# Design review: an antibody Fv against a DUF4325 domain-containing protein

The binder covers a surface of loops and helices on a DUF4325 domain-containing protein from Pseudomonadota. The loops mix acidic side chains with aromatic ones and a methionine, while the helices present leucines, isoleucines and a few polar residues.

Target sequence: MINNKITIDVSQFSEDPWGRDEQDNPISSGAAFRKQYLIEAFNQYDKVIVDFSKLQDMPDSGFLGESFVGLVKHDGFTYEEVLKKLVVLPQDEFYPITVEQIITLARDEYKRVNMQGK

Starting Fv: VH: EVQLVQSGAEVKKPGSSVKVSCKASGGTYGFYIISWVRQAPGQGLEWMGGILVILGRTNYAQKFQGRVTITADESTSTAYMELSSLRSEDTAVYYCARRDDDEDGAIDSWGQGTLVTVSS VL: NFMLTQPHSVSESPGKTVTISCTRSSGKIIPRRVYWYQQRPGSAPTTVIYRGNKLASGVPDRFSGSIDSSSNSASLTISGLKTEDEADYYCQSIGKNYVYMVFGGGTKLTVL

Predicted complex (target, then binder):
Amino acid sequence: MINNKITIDVSQFSEDPWGRDEQDNPISSGAAFRKQYLIEAFNQYDKVIVDFSKLQDMPDSGFLGESFVGLVKHDGFTYEEVLKKLVVLPQDEFYPITVEQIITLARDEYKRVNMQGK
Amino acid sequence: EVQLVQSGAEVKKPGSSVKVSCKASGGTYGFYIISWVRQAPGQGLEWMGGILVILGRTNYAQKFQGRVTITADESTSTAYMELSSLRSEDTAVYYCARRDDDEDGAIDSWGQGTLVTVSS
Amino acid sequence: NFMLTQPHSVSESPGKTVTISCTRSSGKIIPRRVYWYQQRPGSAPTTVIYRGNKLASGVPDRFSGSIDSSSNSASLTISGLKTEDEADYYCQSIGKNYVYMVFGGGTKLTVL
Repeated sequence: MINNKITIDVSQFSEDPWGRDEQDNPISSGAAFRKQYLIEAFNQYDKVIVDFSKLQDMPDSGFLGESFVGLVKHDGFTYEEVLKKLVVLPQDEFYPITVEQIITLARDEYKRVNMQGK
Repeated sequence: EVQLVQSGAEVKKPGSSVKVSCKASGGTYGFYIISWVRQAPGQGLEWMGGILVILGRTNYAQKFQGRVTITADESTSTAYMELSSLRSEDTAVYYCARRDDDEDGAIDSWGQGTLVTVSS
Repeated sequence: NFMLTQPHSVSESPGKTVTISCTRSSGKIIPRRVYWYQQRPGSAPTTVIYRGNKLASGVPDRFSGSIDSSSNSASLTISGLKTEDEADYYCQSIGKNYVYMVFGGGTKLTVL
């Protein structure tokens, strides 16, 4: 009710989302998912619920990284903003932890490279 | 080109433990999974478990849950597999394999294998 | 979880074509998550096919991989068989998350 939120059913985008961009997967890549669904959602809502629960298997790290880390690399968001807004479903032992790990590893690699160069 | 070098063959008594090492060289640091696969004499390949090295996150096959511990030391690029409460059925060649998690876990290297013999 | 079923053995003459099947027991087979390995006696396995149909470096193009969704199976095809192709062949796929691995039981290829 009070929180401005959206839920994105990933199975409506694709039954088998995988790969970073159209060179990996011309049909349903992470770049395509980000451009079609995530950019607008992250601009307009306080919470963005991304629901993978209807998929048979977890998308690969290329899909997940290009979808969520791509918001920072290409679309002007910060890692802190993405981590604050993003909620993944199902809330099982795998999805939330895997997605958070992909995002935080990218953030920590960015910090390591840029801090060491200073 | 990544190379995986495993520790040497071991002879163990039933009830003891074995710890096999797998040292990786070459390539860049990233989201790599070191997987452990064994092969009993005359048998097929059997996945035991794996570790996402940078996070230390492990997953084990149900058959080995409670007997296997997989660890990694990122500073030395070395993974370890320890199997406890050894039985004669654990006599096998133990392989490590490195997987790239960016491409759905494609294996880019196999270790040479470590023979573990469990005999009384 | 699921199982991958392979024939125990296949045989064929030099110069001919052989196909080794790999059938997934539950859930849909996913082409990009199917891998094939060759293992000669006394040696570690080597990757021959990755992501369903892509040749690993140094593998002759007479090796190919394919997926048949209707039978929920993958196939390794070797044309122009040579005696050096005599080996054990394993299919492998990835479980519900990409850390888990599932191997087929293996197929012994004999070149007569």

All structures and effects on binding here are computed estimates, presumably reasonable but never measured. HC and LC mark the binder's heavy and light chains, and residues without a chain label belong to the target. Numbering is sequential along each chain. Each variant is compared with the parent sequence, the best design up to that point.

## HC Asp102 to Ser

Upon mutation of HC Asp102 to Ser, the complex is predicted to form about as readily. This CDR-H3 aspartate hydrogen-bonds to target Ser61, whereas serine only grazes Asp24, Ser61 and Gly62. New hydrogen bonds from HC Asp101 and HC Arg57 to the target backbone may compensate. The parent sequence stays.

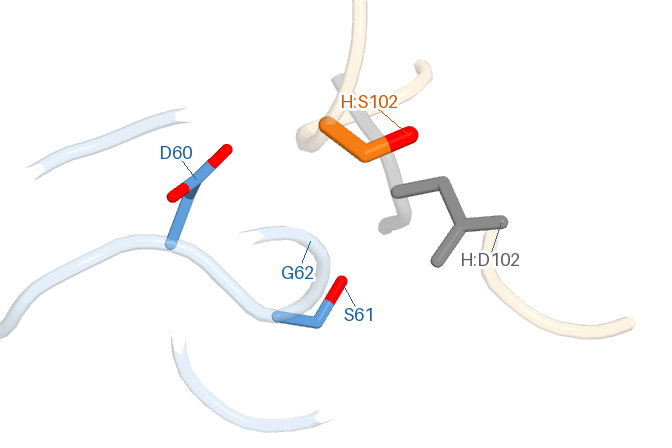
HC Asp102 to Ser near target Asp60, Ser61 and Gly62, with the old side chain gray, the new one orange and the target blue. The close-ups each come from a single predicted structure, whose polar contacts are dashed; the discussion ignores those that don't recur across predictions.

## HC Tyr29 to Phe

With HC Tyr29 to Phe, predicted binding goes down. The CDR-H1 tyrosine has no stable target contact, yet removing its hydroxyl leaves the complex without a reliable placement. The contacts do not explain this, and tyrosine is kept.

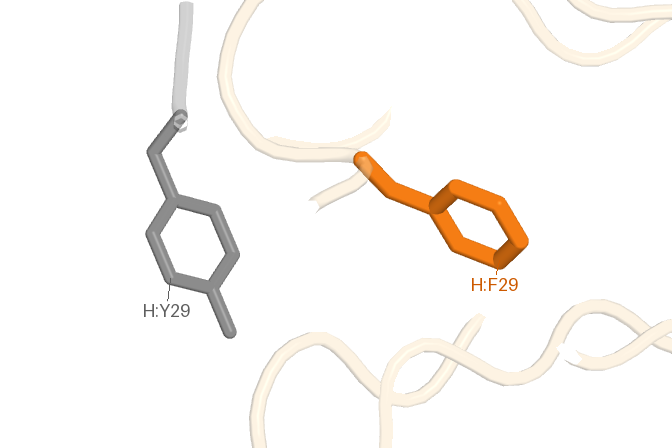
HC Tyr29 to Phe, overlaid on the parent's pose.

## LC Ile30 to His, Arg32 to Val and Lys96 to Arg

This triple variant is predicted to bind less favorably than the parent sequence and is dropped. In the parent's CDR-L1, LC Ile30 rests against target Asp57, while LC Arg32 pairs with Asp16 and lies against Trp18. LC Lys96, in CDR-L3, bonds backbone to backbone with Met58. Valine cannot keep the salt bridge, a plausible cost, but the variant's geometry is uncertain.

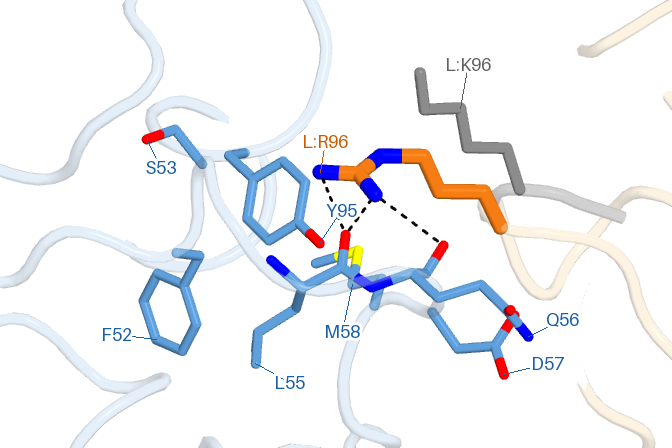
LC Lys96 to Arg, with target residues including Gln56, Asp57 and Met58.

## LC Arg32 to Tyr and Lys96 to Arg

The modelled complex bearing LC Arg32 to Tyr and LC Lys96 to Arg is far less tight than the parent's, and both mutations are discarded. No dependable arrangement emerges. Tyrosine offers a ring but no charge for target Asp16, although the arginine at LC position 96 could also be responsible.

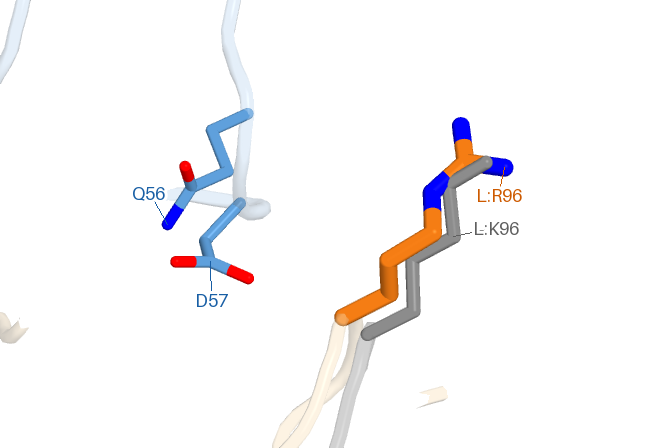
LC Lys96 to Arg beside target Gln56 and Asp57.

## HC Asp102 to Ser, LC Ile30 to Val and LC Tyr98 to Phe

The complex bearing these three mutations is predicted to be tighter, and the variant becomes the parent sequence. In CDR-L3, LC Tyr98 meets target Met58, while phenylalanine also reaches Asp60 and Thr98. Losing the hydroxyl may let the ring settle into this partly nonpolar patch.

HC Ser102 and LC Val30 make only glancing contacts. HC Glu103 gains a salt bridge to Arg20, and HC Asp101 replaces HC Asp104 as the like charge near Asp60. The serine is neutral alone, but no single mutation can take the credit.

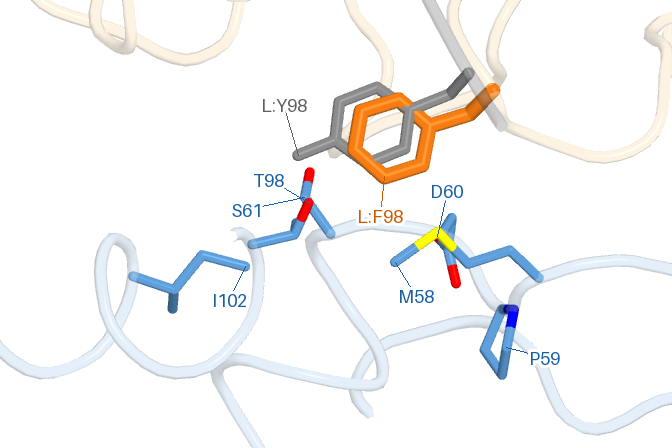
LC Tyr98 to Phe among target Met58, Asp60, Ser61 and Thr98.

## HC Tyr29 to Asn, HC Ser102 to Gly and LC Lys96 to Gly

Under these mutations, computed binding is essentially unaffected, so the parent stands. HC Asn29 loses a faint contact with target Glu109, and HC Gly102 stays marginal. LC Gly96 keeps the backbone bond to Met58 and adds one to Asp57, suggesting that the main chain does the work at this position.

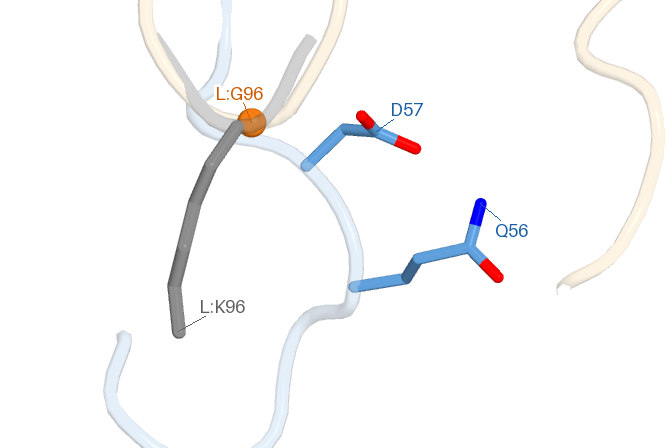
LC Lys96 to Gly beside target Gln56 and Asp57.

## HC Phe31 to Asp, HC Ser102 to Asp and LC Phe98 to Pro

Upon these substitutions, the complex is expected to form less readily, and none is kept. HC Phe31, in CDR-H1, lies against target Ser61 and Ile102, contacts that aspartate loses. LC Pro98 retains only Met58, HC Asp102 brings negative charge near Asp60, and the salt bridge to Arg20 disappears. Lost aromatic packing and repulsion may both contribute.

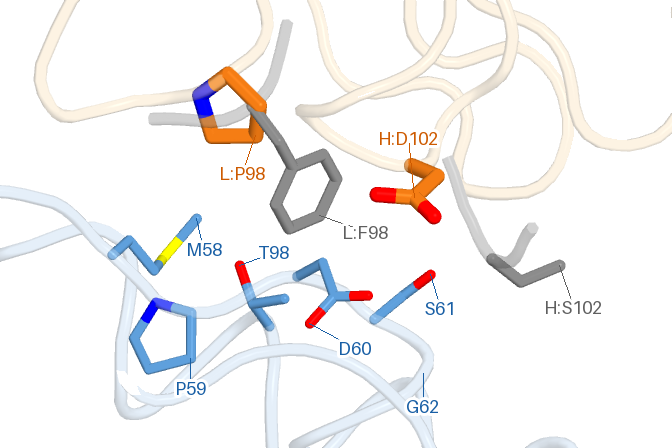
LC Phe98 to Pro and HC Ser102 to Asp around target Met58, Asp60, Ser61 and Thr98.

## HC Tyr29 to Phe, LC Arg51 to Tyr and LC Gly95 to Asp

With this combination, predicted binding falls steeply, and the parent is retained. There, LC Arg51 in CDR-L2 leans on target Trp18, and LC Gly95 in CDR-L3 skims Asp57. An aspartate might repel Asp57, but the variant cannot be placed reliably, and HC Tyr29 to Phe is already unfavorable alone.

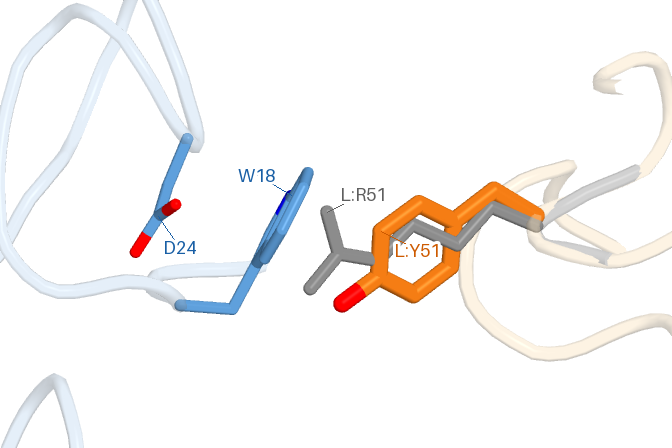
LC Arg51 to Tyr, overlaid on the parent's pose near target Trp18 and Asp24.

## HC Phe31 to Ile and Asp101 to Ser

The variant with HC Phe31 to Ile and HC Asp101 to Ser is computed to bind about as favorably as the parent, which stays. Isoleucine trades target Ser61 and Ile102 for Leu105. In CDR-H3, serine removes the like charge and the packing at Asp60 while still hydrogen-bonding to Ser61. Gains and losses may cancel.

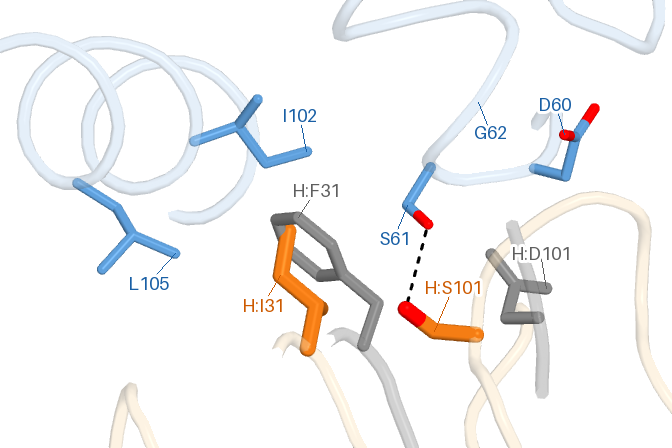
HC Asp101 to Ser and HC Phe31 to Ile with target Asp60, Ser61, Ile102 and Leu105.

## LC Arg32 to Met and Arg51 to Val

The variant with LC Arg32 to Met and LC Arg51 to Val is modelled to bind less tightly and is set aside. Both new side chains still touch target Trp18, but methionine loses the salt bridge to Asp16. LC Arg33 picks up that partner, apparently without making up the difference. Nonpolar contact alone may be insufficient on this acidic loop.

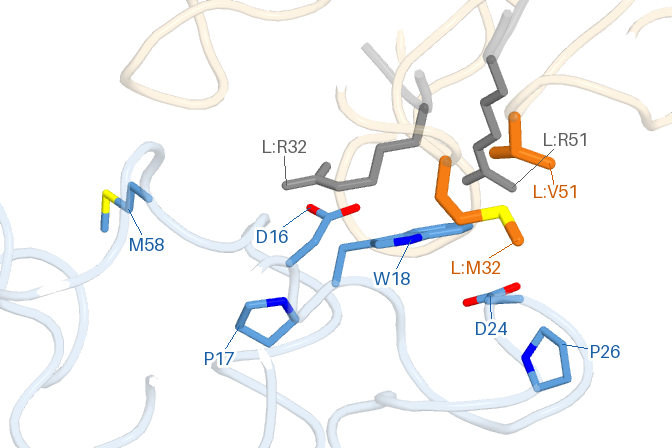
LC Arg32 to Met and LC Arg51 to Val around target Asp16, Trp18 and Asp24.

## HC Tyr29 to His and LC Gly27 to Tyr

The complex bearing HC Tyr29 to His and LC Gly27 to Tyr is predicted to be about as tight, leaving the parent in place. Histidine finds no lasting partner. The CDR-L1 tyrosine turns a passing contact with target Gln56 into packing, but covering this polar side chain seems to add little.

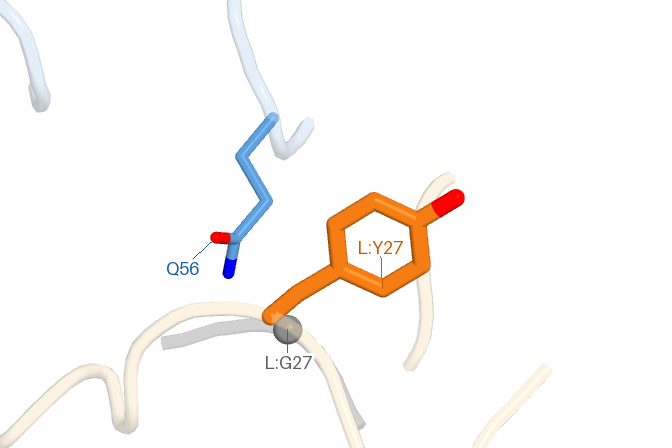
LC Gly27 to Tyr beside target Gln56.

## HC Glu103 to Gly

For HC Glu103 to Gly, computed binding improves, and the mutation joins the parent sequence. This CDR-H3 position gives up its salt bridge to target Arg20 and makes no steady replacement. Elsewhere, HC Arg57 gains contact with Phe94, LC Arg33 gains contact with Asp57, and the charge of HC Asp101 no longer crowds Asp60.

Glycine may relax the loop, and one less negative charge may suit an acidic surface. Relief at Asp60 is unlikely to be the whole reason, since it also occurs in neutral variants.

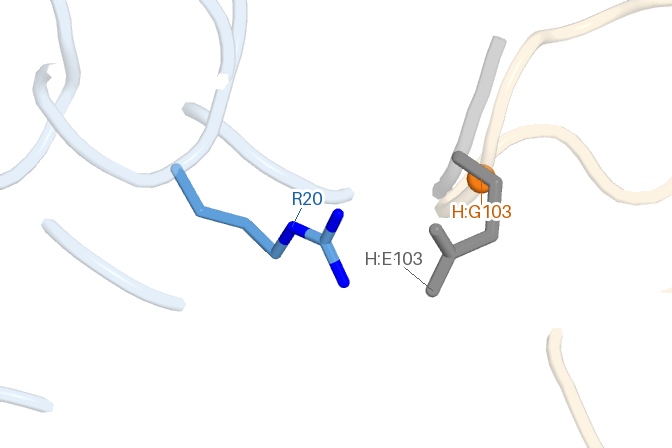
HC Glu103 to Gly near target Arg20.

## HC Ile54 to Leu

Upon mutation of HC Ile54 to Leu, the modelled complex forms about as readily, so isoleucine stays. Either isomer at this CDR-H2 position sits against target Leu105, suggesting a loose shape requirement. The salt bridge from LC Lys28 to Glu15 is lost without evident cost.

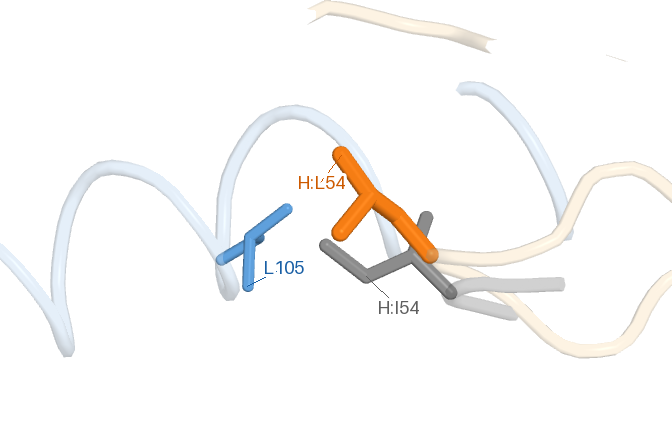
HC Ile54 to Leu beside target Leu105.

## HC Phe31 to Tyr and LC Asn97 to Met

With HC Phe31 to Tyr and LC Asn97 to Met, predicted binding stays put, and neither is adopted. Tyrosine keeps target Ser61 but loses Ile102 and Leu105. In CDR-L3, methionine meets Phe94 as asparagine does. HC Arg57 exchanges contacts with Phe94 and Ile97 for a hydrogen bond to Thr98, which may offset the lost packing.

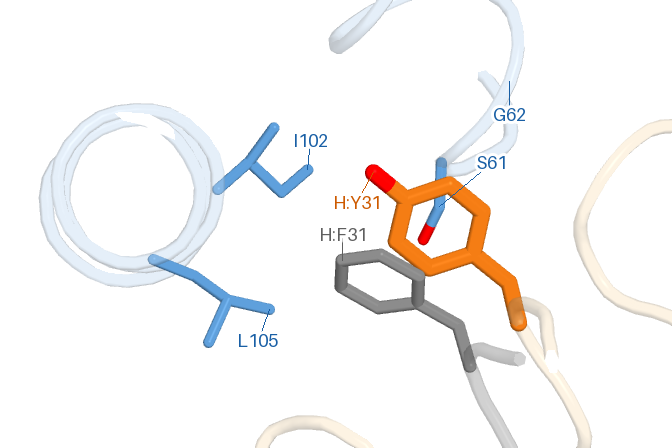
HC Phe31 to Tyr with target Ser61, Gly62, Ile102 and Leu105.

## HC Ile54 to Leu, HC Asp101 to Arg and LC Lys96 to Val

This variant is predicted to bind far less favorably than the parent and is rejected. Its placement is too uncertain to read. Bulky arginine may not fit where HC Asp101 nestles against target Asp60 and hydrogen-bonds to Ser61, and branched LC Val96 might disturb the backbone bond to Met58. The leucine is neutral alone, but the other effects cannot be separated.

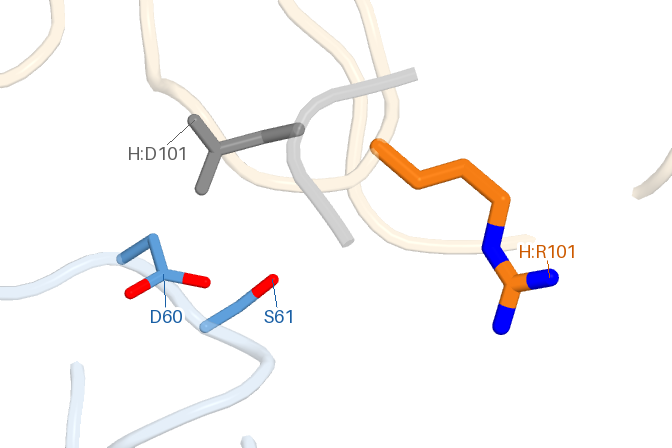
HC Asp101 to Arg near target Asp60 and Ser61.

## LC Val99 to Ile and Tyr100 to Ser

The variant with LC Val99 to Ile and LC Tyr100 to Ser is predicted to bind more tightly and becomes the parent sequence. In CDR-L3, valine only brushes target Phe94, while the larger isoleucine rests against it. Neither residue at LC position 100 holds a target contact, and LC Lys96 gains a hydrogen bond to the Gln56 backbone. Fuller hydrophobic packing is a plausible cause, though serine may help by reshaping the loop.

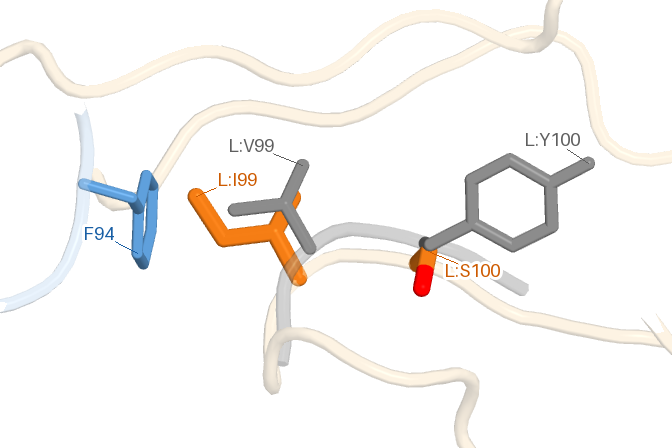
LC Val99 to Ile and LC Tyr100 to Ser with target Phe94.

## HC Ile54 to Lys

The complex bearing HC Ile54 to Lys is expected to be about as tight, and the parent remains. Lysine preserves the contact with target Leu105, presumably through its aliphatic stem. HC Phe31 and HC Leu55 gain helix contacts, while a hydrogen bond from HC Asp101 to Ser61 and the salt bridge to Glu15 are lost.

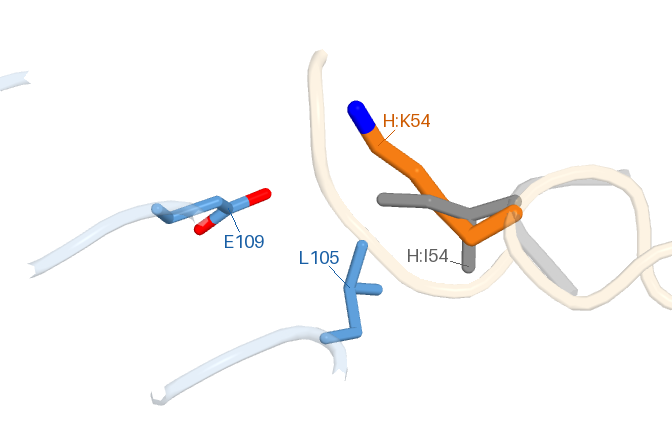
HC Ile54 to Lys near target Leu105 and Glu109.

## The resulting design

The best design carries HC Asp102 to Ser, HC Glu103 to Gly, LC Ile30 to Val, LC Tyr98 to Phe, LC Val99 to Ile and LC Tyr100 to Ser. Its predicted binding is far better than the starting Fv's, and its interface is modelled with confidence.

Final Fv: VH: EVQLVQSGAEVKKPGSSVKVSCKASGGTYGFYIISWVRQAPGQGLEWMGGILVILGRTNYAQKFQGRVTITADESTSTAYMELSSLRSEDTAVYYCARRDDSGDGAIDSWGQGTLVTVSS VL: NFMLTQPHSVSESPGKTVTISCTRSSGKIVPRRVYWYQQRPGSAPTTVIYRGNKLASGVPDRFSGSIDSSSNSASLTISGLKTEDEADYYCQSIGKNFISMVFGGGTKLTVL

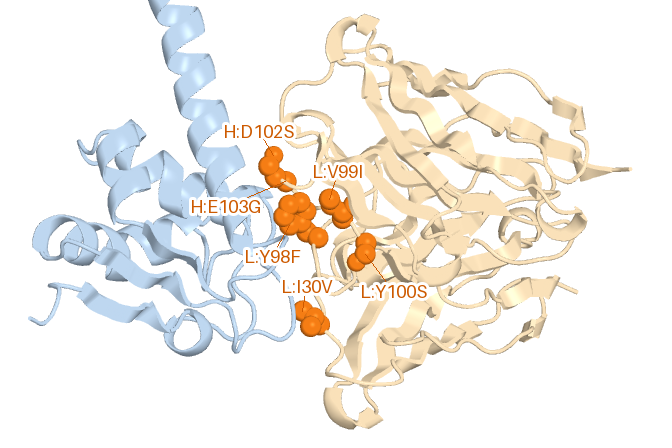
The whole final complex, with the target pale blue, the binder pale orange and side chains that differ from the start as orange spheres.

## What this target wants

The predictions favor hydrophobic CDR-L3 side chains over target Met58, Phe94 and Thr98, here LC Phe98 and LC Ile99, though each arrives alongside other mutations. HC Phe31, HC Ile54, HC Leu55 and HC Arg57 cover the helix from Ile97 to Leu105. HC positions 31 and 54 accept several side chains that offer nonpolar surface.

On the acidic loops, the predictions favor positive charge: LC Arg32 at Asp16, LC Arg33 at Asp57 and LC Arg51 beside Trp18. They also favor a short hydrogen-bonding residue at HC position 101 facing Ser61, glycine over glutamate at HC position 103, and an intact backbone bond from LC position 96 to Met58. The salt bridges to Glu15 and Arg20 appear dispensable.

The predictions argue against phenylalanine at HC position 29. On evidence from combined mutations only, they also discourage replacing LC Arg32 or LC Arg51, adding acids near Asp57, Asp60 or the helix, and placing arginine at HC position 101, proline at LC position 98, or arginine or valine at LC position 96.